# Mutating a minibinder against a MacB-like periplasmic domain

The starting design was an 83-residue minibinder that laid its third and fourth helices against a helical face of a bacterial MacB-like periplasmic core domain-containing protein. All structures and binding outcomes here were computed, not measured.

Target sequence: MSYTLTATDTSIKYMQQQIDDEPITNDGVNYTGDQMTIIGTFTPAEETTIDGFVLGGQLAFAQEEKLSDVRIKTVQLISDGFTHLSMPFPLVLDNRSNYIGIQVFGGFPYKIQNGDQDDVLAIADQAAYDLFVNDGLSRYRYIKDEESELIIDIRDATTITAVNAIVDGRA

Starting binder: PTLLDLASLLEKVRDNPTVDNIRKAIDGLDEYAKENGSMIVEMVKFEVEEFLEAFEAGKANDEVANKELFDFLIAVPEKMASQ

Structure prediction before any mutation:
């Protein structure tokens, strides 16, 4: 039987791997954006195999999309950072490096700017620094630990419905 | 592990970044941070975890930037050990 399938919203990476691992004789396979088209004359068993690839590819696509959403939110949460003594402090790499670097330099007091240089926090001693780092670390740990739990849930999901039900509730 | 052990683990990553060396550094940092309640060492661990993610994604290819990062991270346990 002649068979033409255009699978939409599918993971091209996944589909290419499946075709490579279990080649099926065909008249053409074309990958365009988030779509795969396969053309040929297939046995019923081959059609069942192709349908399985399509289901797996669409699940993988849903997982990839949800993972992307989670990672985008992680970037935003890190940029928003944490609050210490009613002042905001970002947790992006340059800021984290500066916060860690205070331990390396020693010598108090230190003045930390919140990024816009409108607010300056004076860190008088090691005890004040430890409180500052504790707030920052607690926030960063929350962001990353919750991200890891979301990633595990997404990877463990076996249906598109299960993937779509996962909610990133990080504040 | 001791603080100087942590510095040595980080030096191995700087000098030879492999997944095995990076994971060994993360494990050592994690063990030390848990045993000693060290928030700073835990922050260093998270920086190495961010590096591992970039490394596995093929996005940690700037050797100069990587060396500068790990020289900085190495200095943390070294400074702590001198106090």
């Amino acid at each position: 039987m002649s068979y033409t399938l255009t699978a939409t919203d599918t993971s091209i990476k996944y589909m290419q791997q499946q075709i490579d691992d279990e080649p099926i004789t065909n008249d053409g396979v074309n990958y365009t954006g988030d779509q795969m088209t396969i053309i040929g004359t297939f046995t019923p068993a081959e059609e069942t195999t192709i349908d399985g690839f399509v289901l797996g590819g669409q699940l993988a696509f849903a997982q990839e999309e949800k993972l992307s959403d989670v990672r985008i939110k992680t970037v935003q949460l890190i940029s928003d950072g944490f609050t210490h003594l009613s002042m905001p402090f970002p947790l992006v790499l340059d800021n984290r490096s500066n916060y860690i670097g205070i331990q390396v330099f020693g010598g108090f007091p230190y003045k930390i700017q919140n990024g816009d240089q409108d607010d300056v926090l004076a860190i008088a001693d090691q005890a004040a620094y430890d409180l500052f780092v504790n707030d920052g670390l607690s926030r960063y740990r929350y962001i990353k630990d919750e991200e890891s739990e979301l990633i595990i849930d997404i990877r463990d999901a076996t249906t598109i419905t299960a993937v779509n039900a996962i909610v990133d509730g990080r504040a | 592990p001791t603080l100087l052990d942590l510095a040595s683990l980080l030096e191995k990553v700087r000098d030879n970044p492999t997944v095995d060396n990076i994971r060994k550094a993360i494990d050592g940092l994690d063990e030390y941070a848990k045993e000693n309640g060290s928030m700073i060492v835990e922050m260093v661990k998270f920086e190495v975890e961010e590096f591992l993610e970039a490394f596995e994604a093929g996005k940690a290819n700037d050797e100069v930037a990587n060396k500068e990062l790990f020289d900085f991270l190495i200095a943390v346990p070294e400074k702590m050990a001198s106090q």

From binder helix 3, M39, I40, M43 and F46 covered a surface that included target I100, V133, L137 and Y140. Binder E42, E47 and E50 formed salt bridges with target R141, R96 and K144, respectively. From helix 4, F72 lay over target S97, I100 and G101, while V76 and K79 met target V104.

Each candidate was built on the current lead, initially this design, and compared with it.

## 1. V44I and F46G

V44I with F46G rendered the binder less potent in the prediction. Binder V44 had made no lasting contact, but F46 had rested against target L137, Y140 and R141. No reliable complex emerged. Glycine removes the ring and tends to destabilize helices, a plausible cause, though neither mutation was tested alone. Both were dropped.

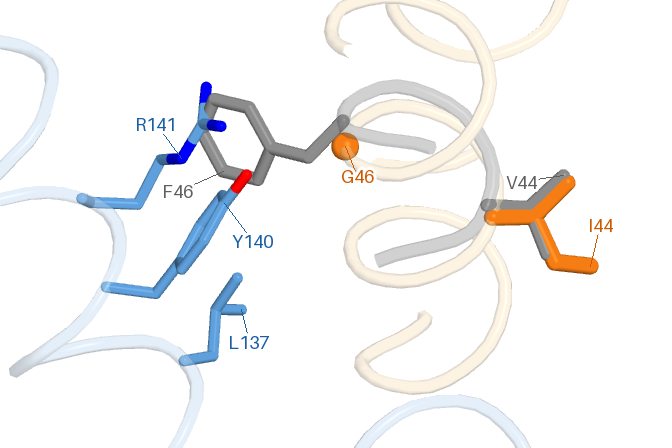
F46G and V44I with target L137, Y140 and R141, showing old side chains in gray, new ones in orange and target residues in blue. Here and below, any dashes link polar atoms that lie close in one sampled model; some don't hold up in repeat predictions, and the text doesn't count them.

## 2. S38D and E47N

In silico, the S38D/E47N variant's affinity improved, and it became the current lead. Binder N47 replaced the salt bridge to target R96 with a hydrogen bond and touched L93 instead of I100. Binder E50 switched its salt bridge from target K144 to R96, and binder L69 reached target L93. Loop position 38 stayed off the interface, so the rearrangement around N47 seemed the likelier cause, although it was not isolated.

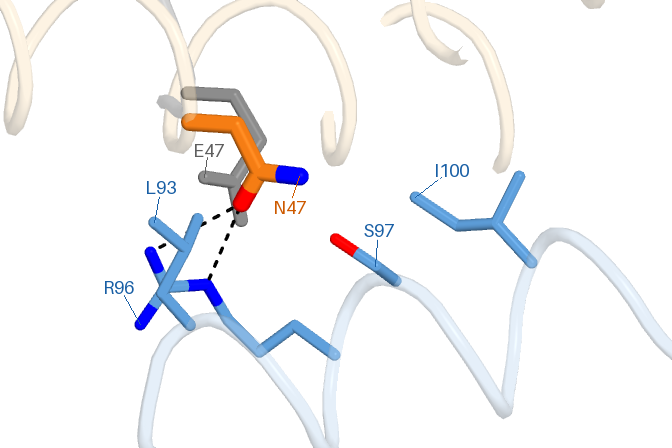
E47N with target L93, R96, S97 and I100.

## 3. E42Y

With E42Y, affinity was expected to fall sharply, and the lead stood. Tyrosine still reached target L137 and R141, but could not keep glutamate's salt bridge to the arginine. Binder F46 also lost R141, and binder M39 lost target D130 and V133. The charge pairing probably mattered more than added bulk.

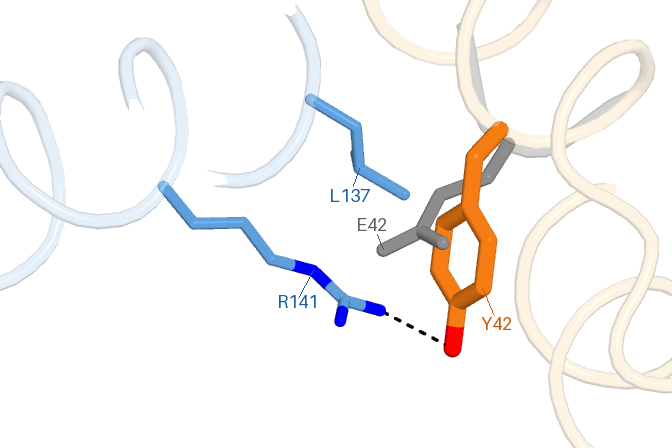
E42Y beside target L137 and R141.

## 4. F46E and F72R

In the models, F46E with F72R appeared to compromise binding severely, and both were discarded. Binder F46 had covered the patch around target L137, and F72 the one around I100 and F105. The variant could not be placed with confidence, presumably because charged groups suited these largely nonpolar surfaces poorly.

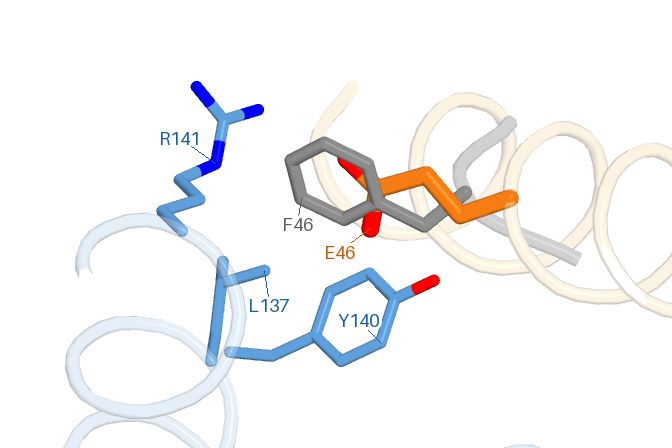
F46E with target L137, Y140 and R141.

## 5. I40Q

Against the target, I40Q was predicted to perform far worse than the current lead and was rejected. Glutamine kept isoleucine's contacts with target Q103 and Y129 and added a hydrogen bond to Q103, but binder K79 lost target V104 and F105. The new bond may not have repaid the cost of removing an amide from water.

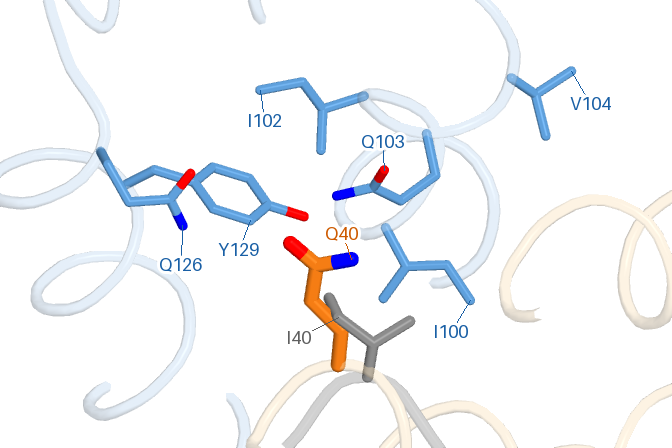
I40Q among target I100, Q103, V104 and Y129.

## 6. M39Q and L69F

With M39Q and L69F installed, the design was modeled as a superior binder and became the current lead. Binder Q39 gave up target D130, kept V133 and L137, and hydrogen-bonded to N134. Binder F69 offered target L93 a larger nonpolar surface than leucine had. Binder V44 also gained target I100, and binder E50 gained L93. Either mutation could have supplied the benefit.

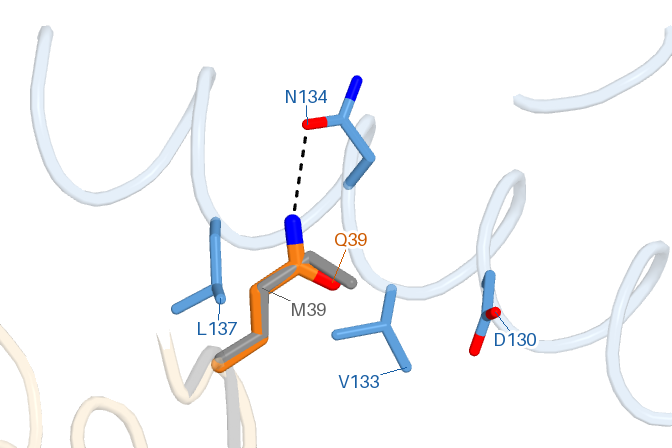
M39Q with target D130, V133, N134 and L137.

## 7. Q39T and A65K

Q39T with A65K lowered predicted potency, so neither was kept. Like glutamine, threonine touched target V133 and L137 and hydrogen-bonded to N134, while binder position 65 remained out of contact. Binder K79 lost target F105, but the contacts offered no clear explanation.

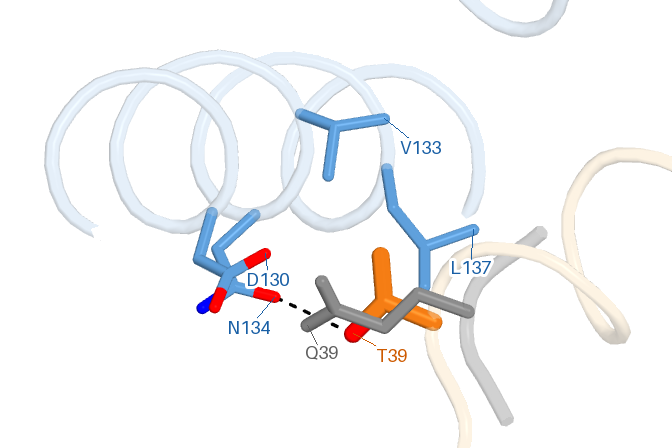
Q39T with target D130, V133, N134 and L137.

## 8. Q39M and E50L

The Q39M/E50L variant's computed affinity declined steeply, and it was set aside. No dependable binding mode was found. Methionine could not reproduce Q39's hydrogen bond to target N134, nor leucine E50's salt bridge to target R96. Since earlier leads had carried M39, suspicion fell mainly on the lost charge.

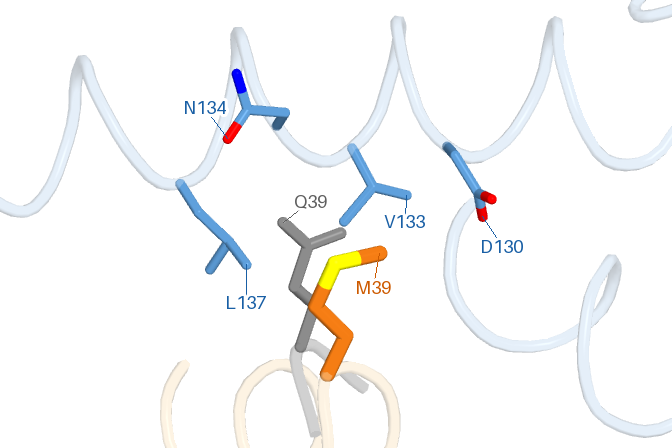
Q39M with target D130, V133, N134 and L137.

## 9. F46W

In the case of F46W, affinity was predicted to drop greatly, so phenylalanine stayed. Tryptophan kept target L137 and Y140, lost R141 and reached R96 and G136. Neighboring binder M43 traded target R96 and L137 for V133, suggesting that the larger ring disturbed a close fit.

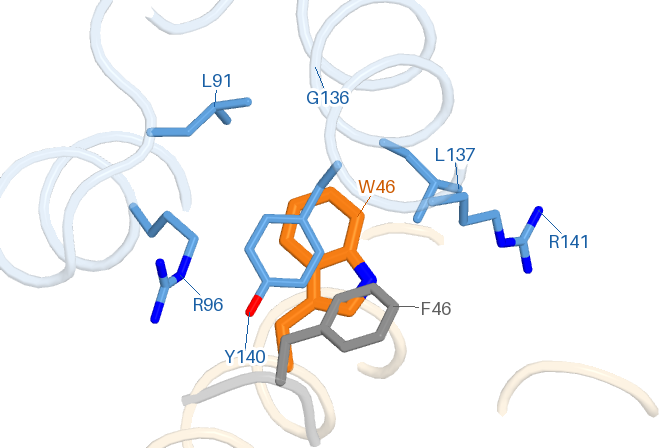
F46W among target R96, G136, L137, Y140 and R141.

## 10. I40Q

Per the calculations, I40Q appeared to compromise binding badly in the newer lead too, and was dropped. Isoleucine had sat against target Q103 and Y129, and this time glutamine yielded no trustworthy complex. The position seemed to prefer a nonpolar side chain despite its neighbors' polar groups.

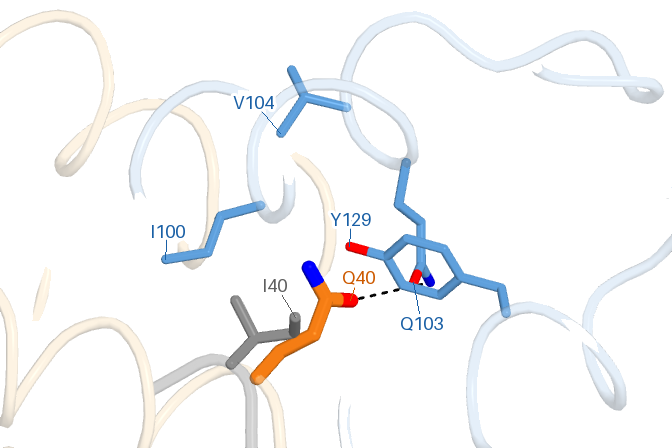
I40Q with target I100, Q103, V104 and Y129.

## 11. F72Y and Q83M

The F72Y/Q83M variant performed far worse than the current lead in the models and was not retained. Binder Y72 hydrogen-bonded to the backbone of target S97 and G101, but lost phenylalanine's packing against I100 and G101. At the binder's end, M83 lacked glutamine's faint contact with target V104. The added hydroxyl may have unseated the ring, though Q83M could have contributed.

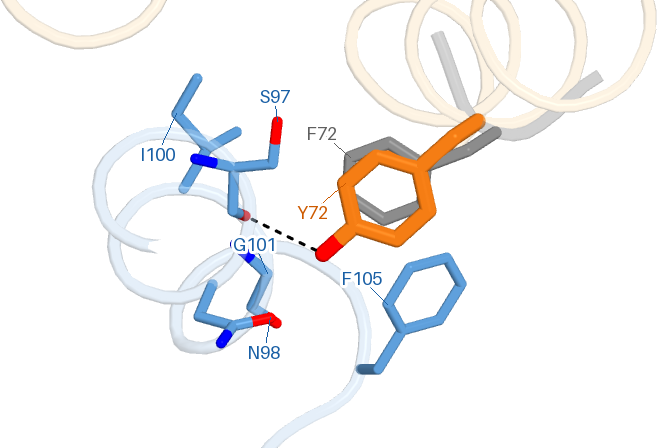
F72Y with target S97, N98, I100, G101 and F105.

## 12. F46D and N47H

With F46D and N47H installed, the design was predicted to be a much inferior binder and was discarded. Its position on the target was uncertain. Aspartate put a short, charged group where a ring had met target L137, Y140 and R141, and histidine may have disrupted N47's hydrogen bonds to target R96 and S97.

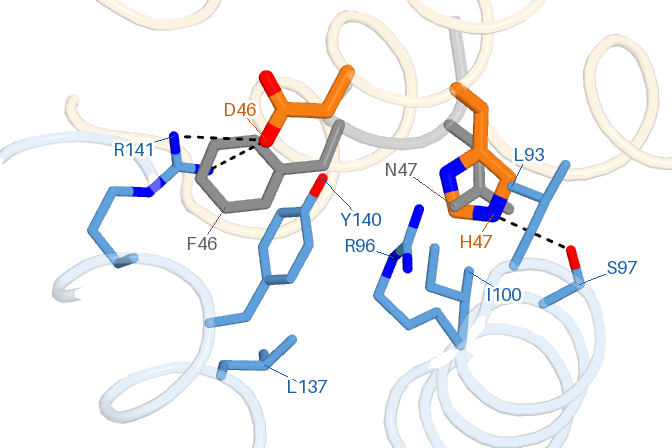
N47H and F46D with target L93, R96, S97, L137, Y140 and R141.

## 13. M43I and F72I

M43I with F72I rendered the modeled binder far less potent, and the lead was unchanged. Binder M43 had spanned target R96, I100 and L137, while F72 met I100 from helix 4. No convincing complex formed. Isoleucine is also hydrophobic, so its shorter, branched shape was probably at fault at one or both sites.

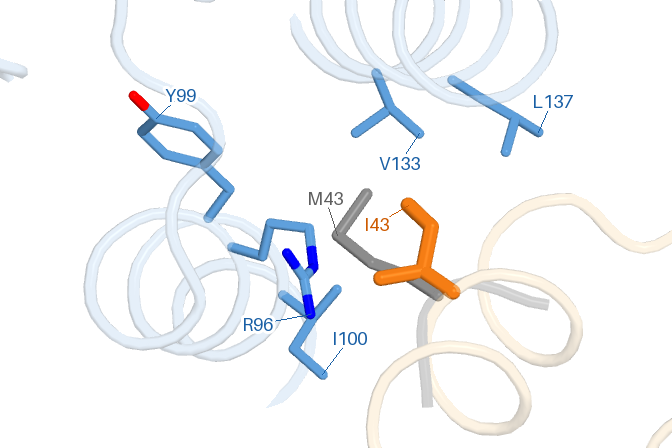
M43I among target R96, Y99, I100, V133 and L137.

## 14. Q39R

In silico, the Q39R variant's affinity declined, and glutamine was retained. Arginine touched target N134 and L137 but lost V133 and the hydrogen bond to N134, while binder F46 lost target R141. A long, positive side chain may have fitted this site less well.

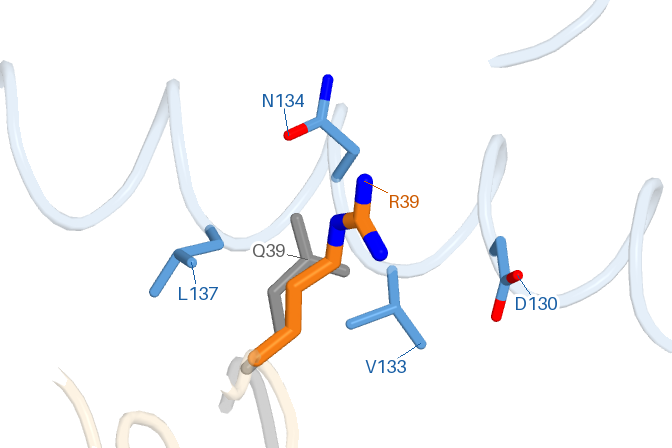
Q39R with target D130, V133, N134 and L137.

## 15. E50Q and V76I

Given E50Q and V76I, affinity was expected to decrease steeply, and neither was adopted. No reliable arrangement was obtained. E50Q removed the charge paired with target R96, while V76I added bulk where valine had met target I100 and V104. The result echoed candidate 8, but again the change at binder position 50 was not isolated.

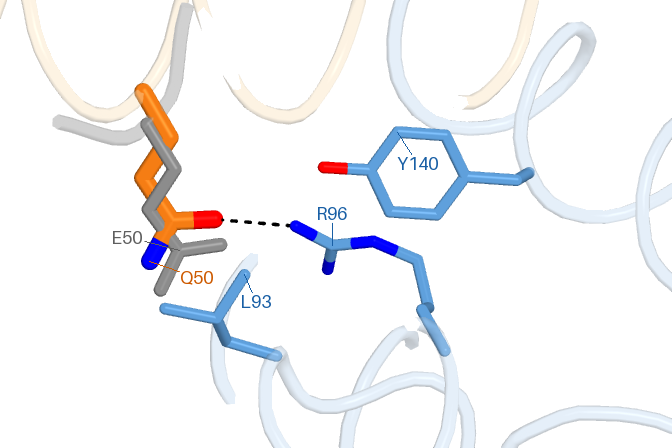
E50Q with target L93, R96 and Y140.

## 16. F69L and F72L

According to the models, F69L with F72L appeared to weaken binding greatly, so both rings stayed. Binder L69 lost target L93 and only grazed S97. Binder L72 kept target S97 and F105 but lost I100 and G101. Together, the smaller side chains probably left this surface underfilled.

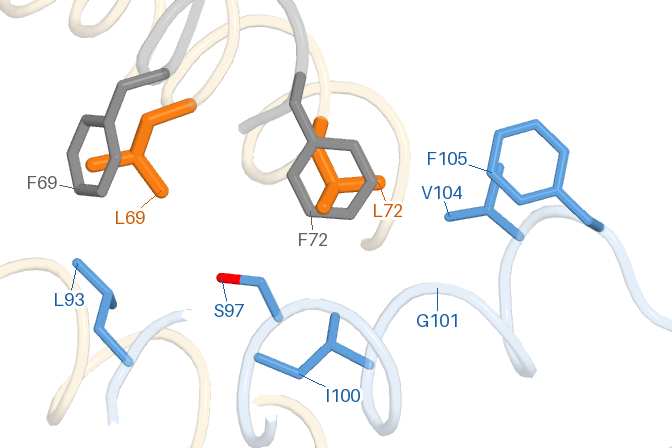
F72L and F69L with target L93, S97, I100, G101, V104 and F105.

## 17. L73H

Against the target, L73H was predicted to outperform the current lead and was carried forward. Leucine had made no persistent contact, and histidine only brushed target S97 and I100. Binder I40, V76 and M80 gained target I100, F105 and V104, respectively, although other contacts lapsed, including binder N47's hydrogen bond to S97. The benefit may have come indirectly, through a resettling of the helices.

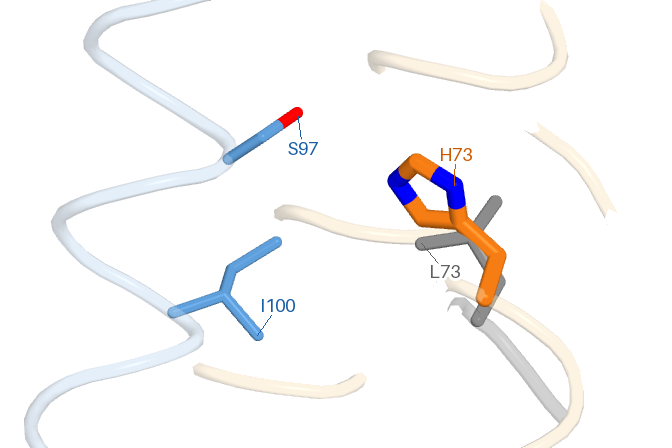
L73H beside target S97 and I100.

## 18. K67R

With K67R installed, the design was computed to be a roughly equivalent binder, and the lead was kept. Neither side chain on helix 4 engaged the target, and the swap preserved the positive charge.

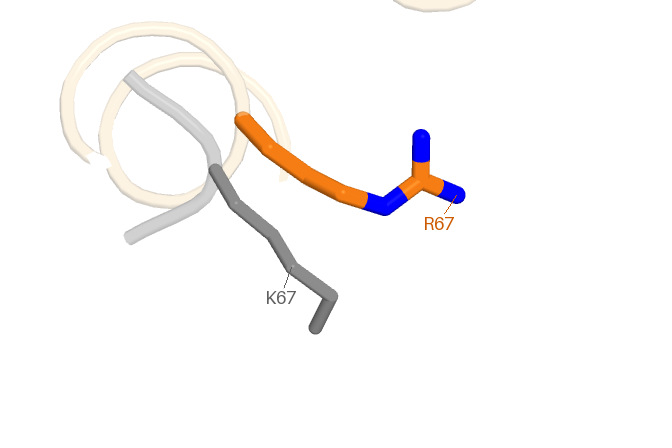
K67R, with no target residue near enough to be drawn.

## The final design and what the target wants

Candidate 17 was the best overall. It carried S38D, M39Q, E47N, L69F and L73H, and was predicted to bind far better than the start, through a confidently modeled interface.

Final binder: PTLLDLASLLEKVRDNPTVDNIRKAIDGLDEYAKENGDQIVEMVKFNVEEFLEAFEAGKANDEVANKEFFDFHIAVPEKMASQ

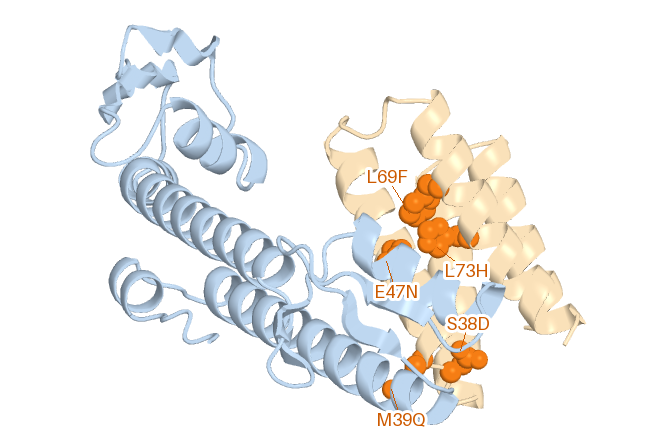
The final complex, with the target pale blue, the binder pale orange and side chains that differ from the start as orange spheres.

The predictions favored a closely fitted nonpolar center. Binder F46 lay against target L137, Y140 and R141, and binder F72 against target S97, I100 and F105. Binder I40, M43 and V76 gathered around target I100, with binder F69 on target L93 and binder K79 and M80 on target V104.

Around that center, they favored acids at binder positions 42 and 50, facing target R141 and R96, and the final model also paired binder E53 with target K144. Neutral amides at binder positions 39 and 47 accompanied predicted gains, though each arrived with another mutation, whereas histidine at 73 helped by itself.

The predictions argued against removing the acids at 42 and 50, placing glutamine at 40 or arginine at 39, and changing the size or polarity of F46 and F72, although the evidence for 50 and 72 came only from paired mutations. In the center, they favored well-shaped nonpolar side chains over extra hydrogen bonds.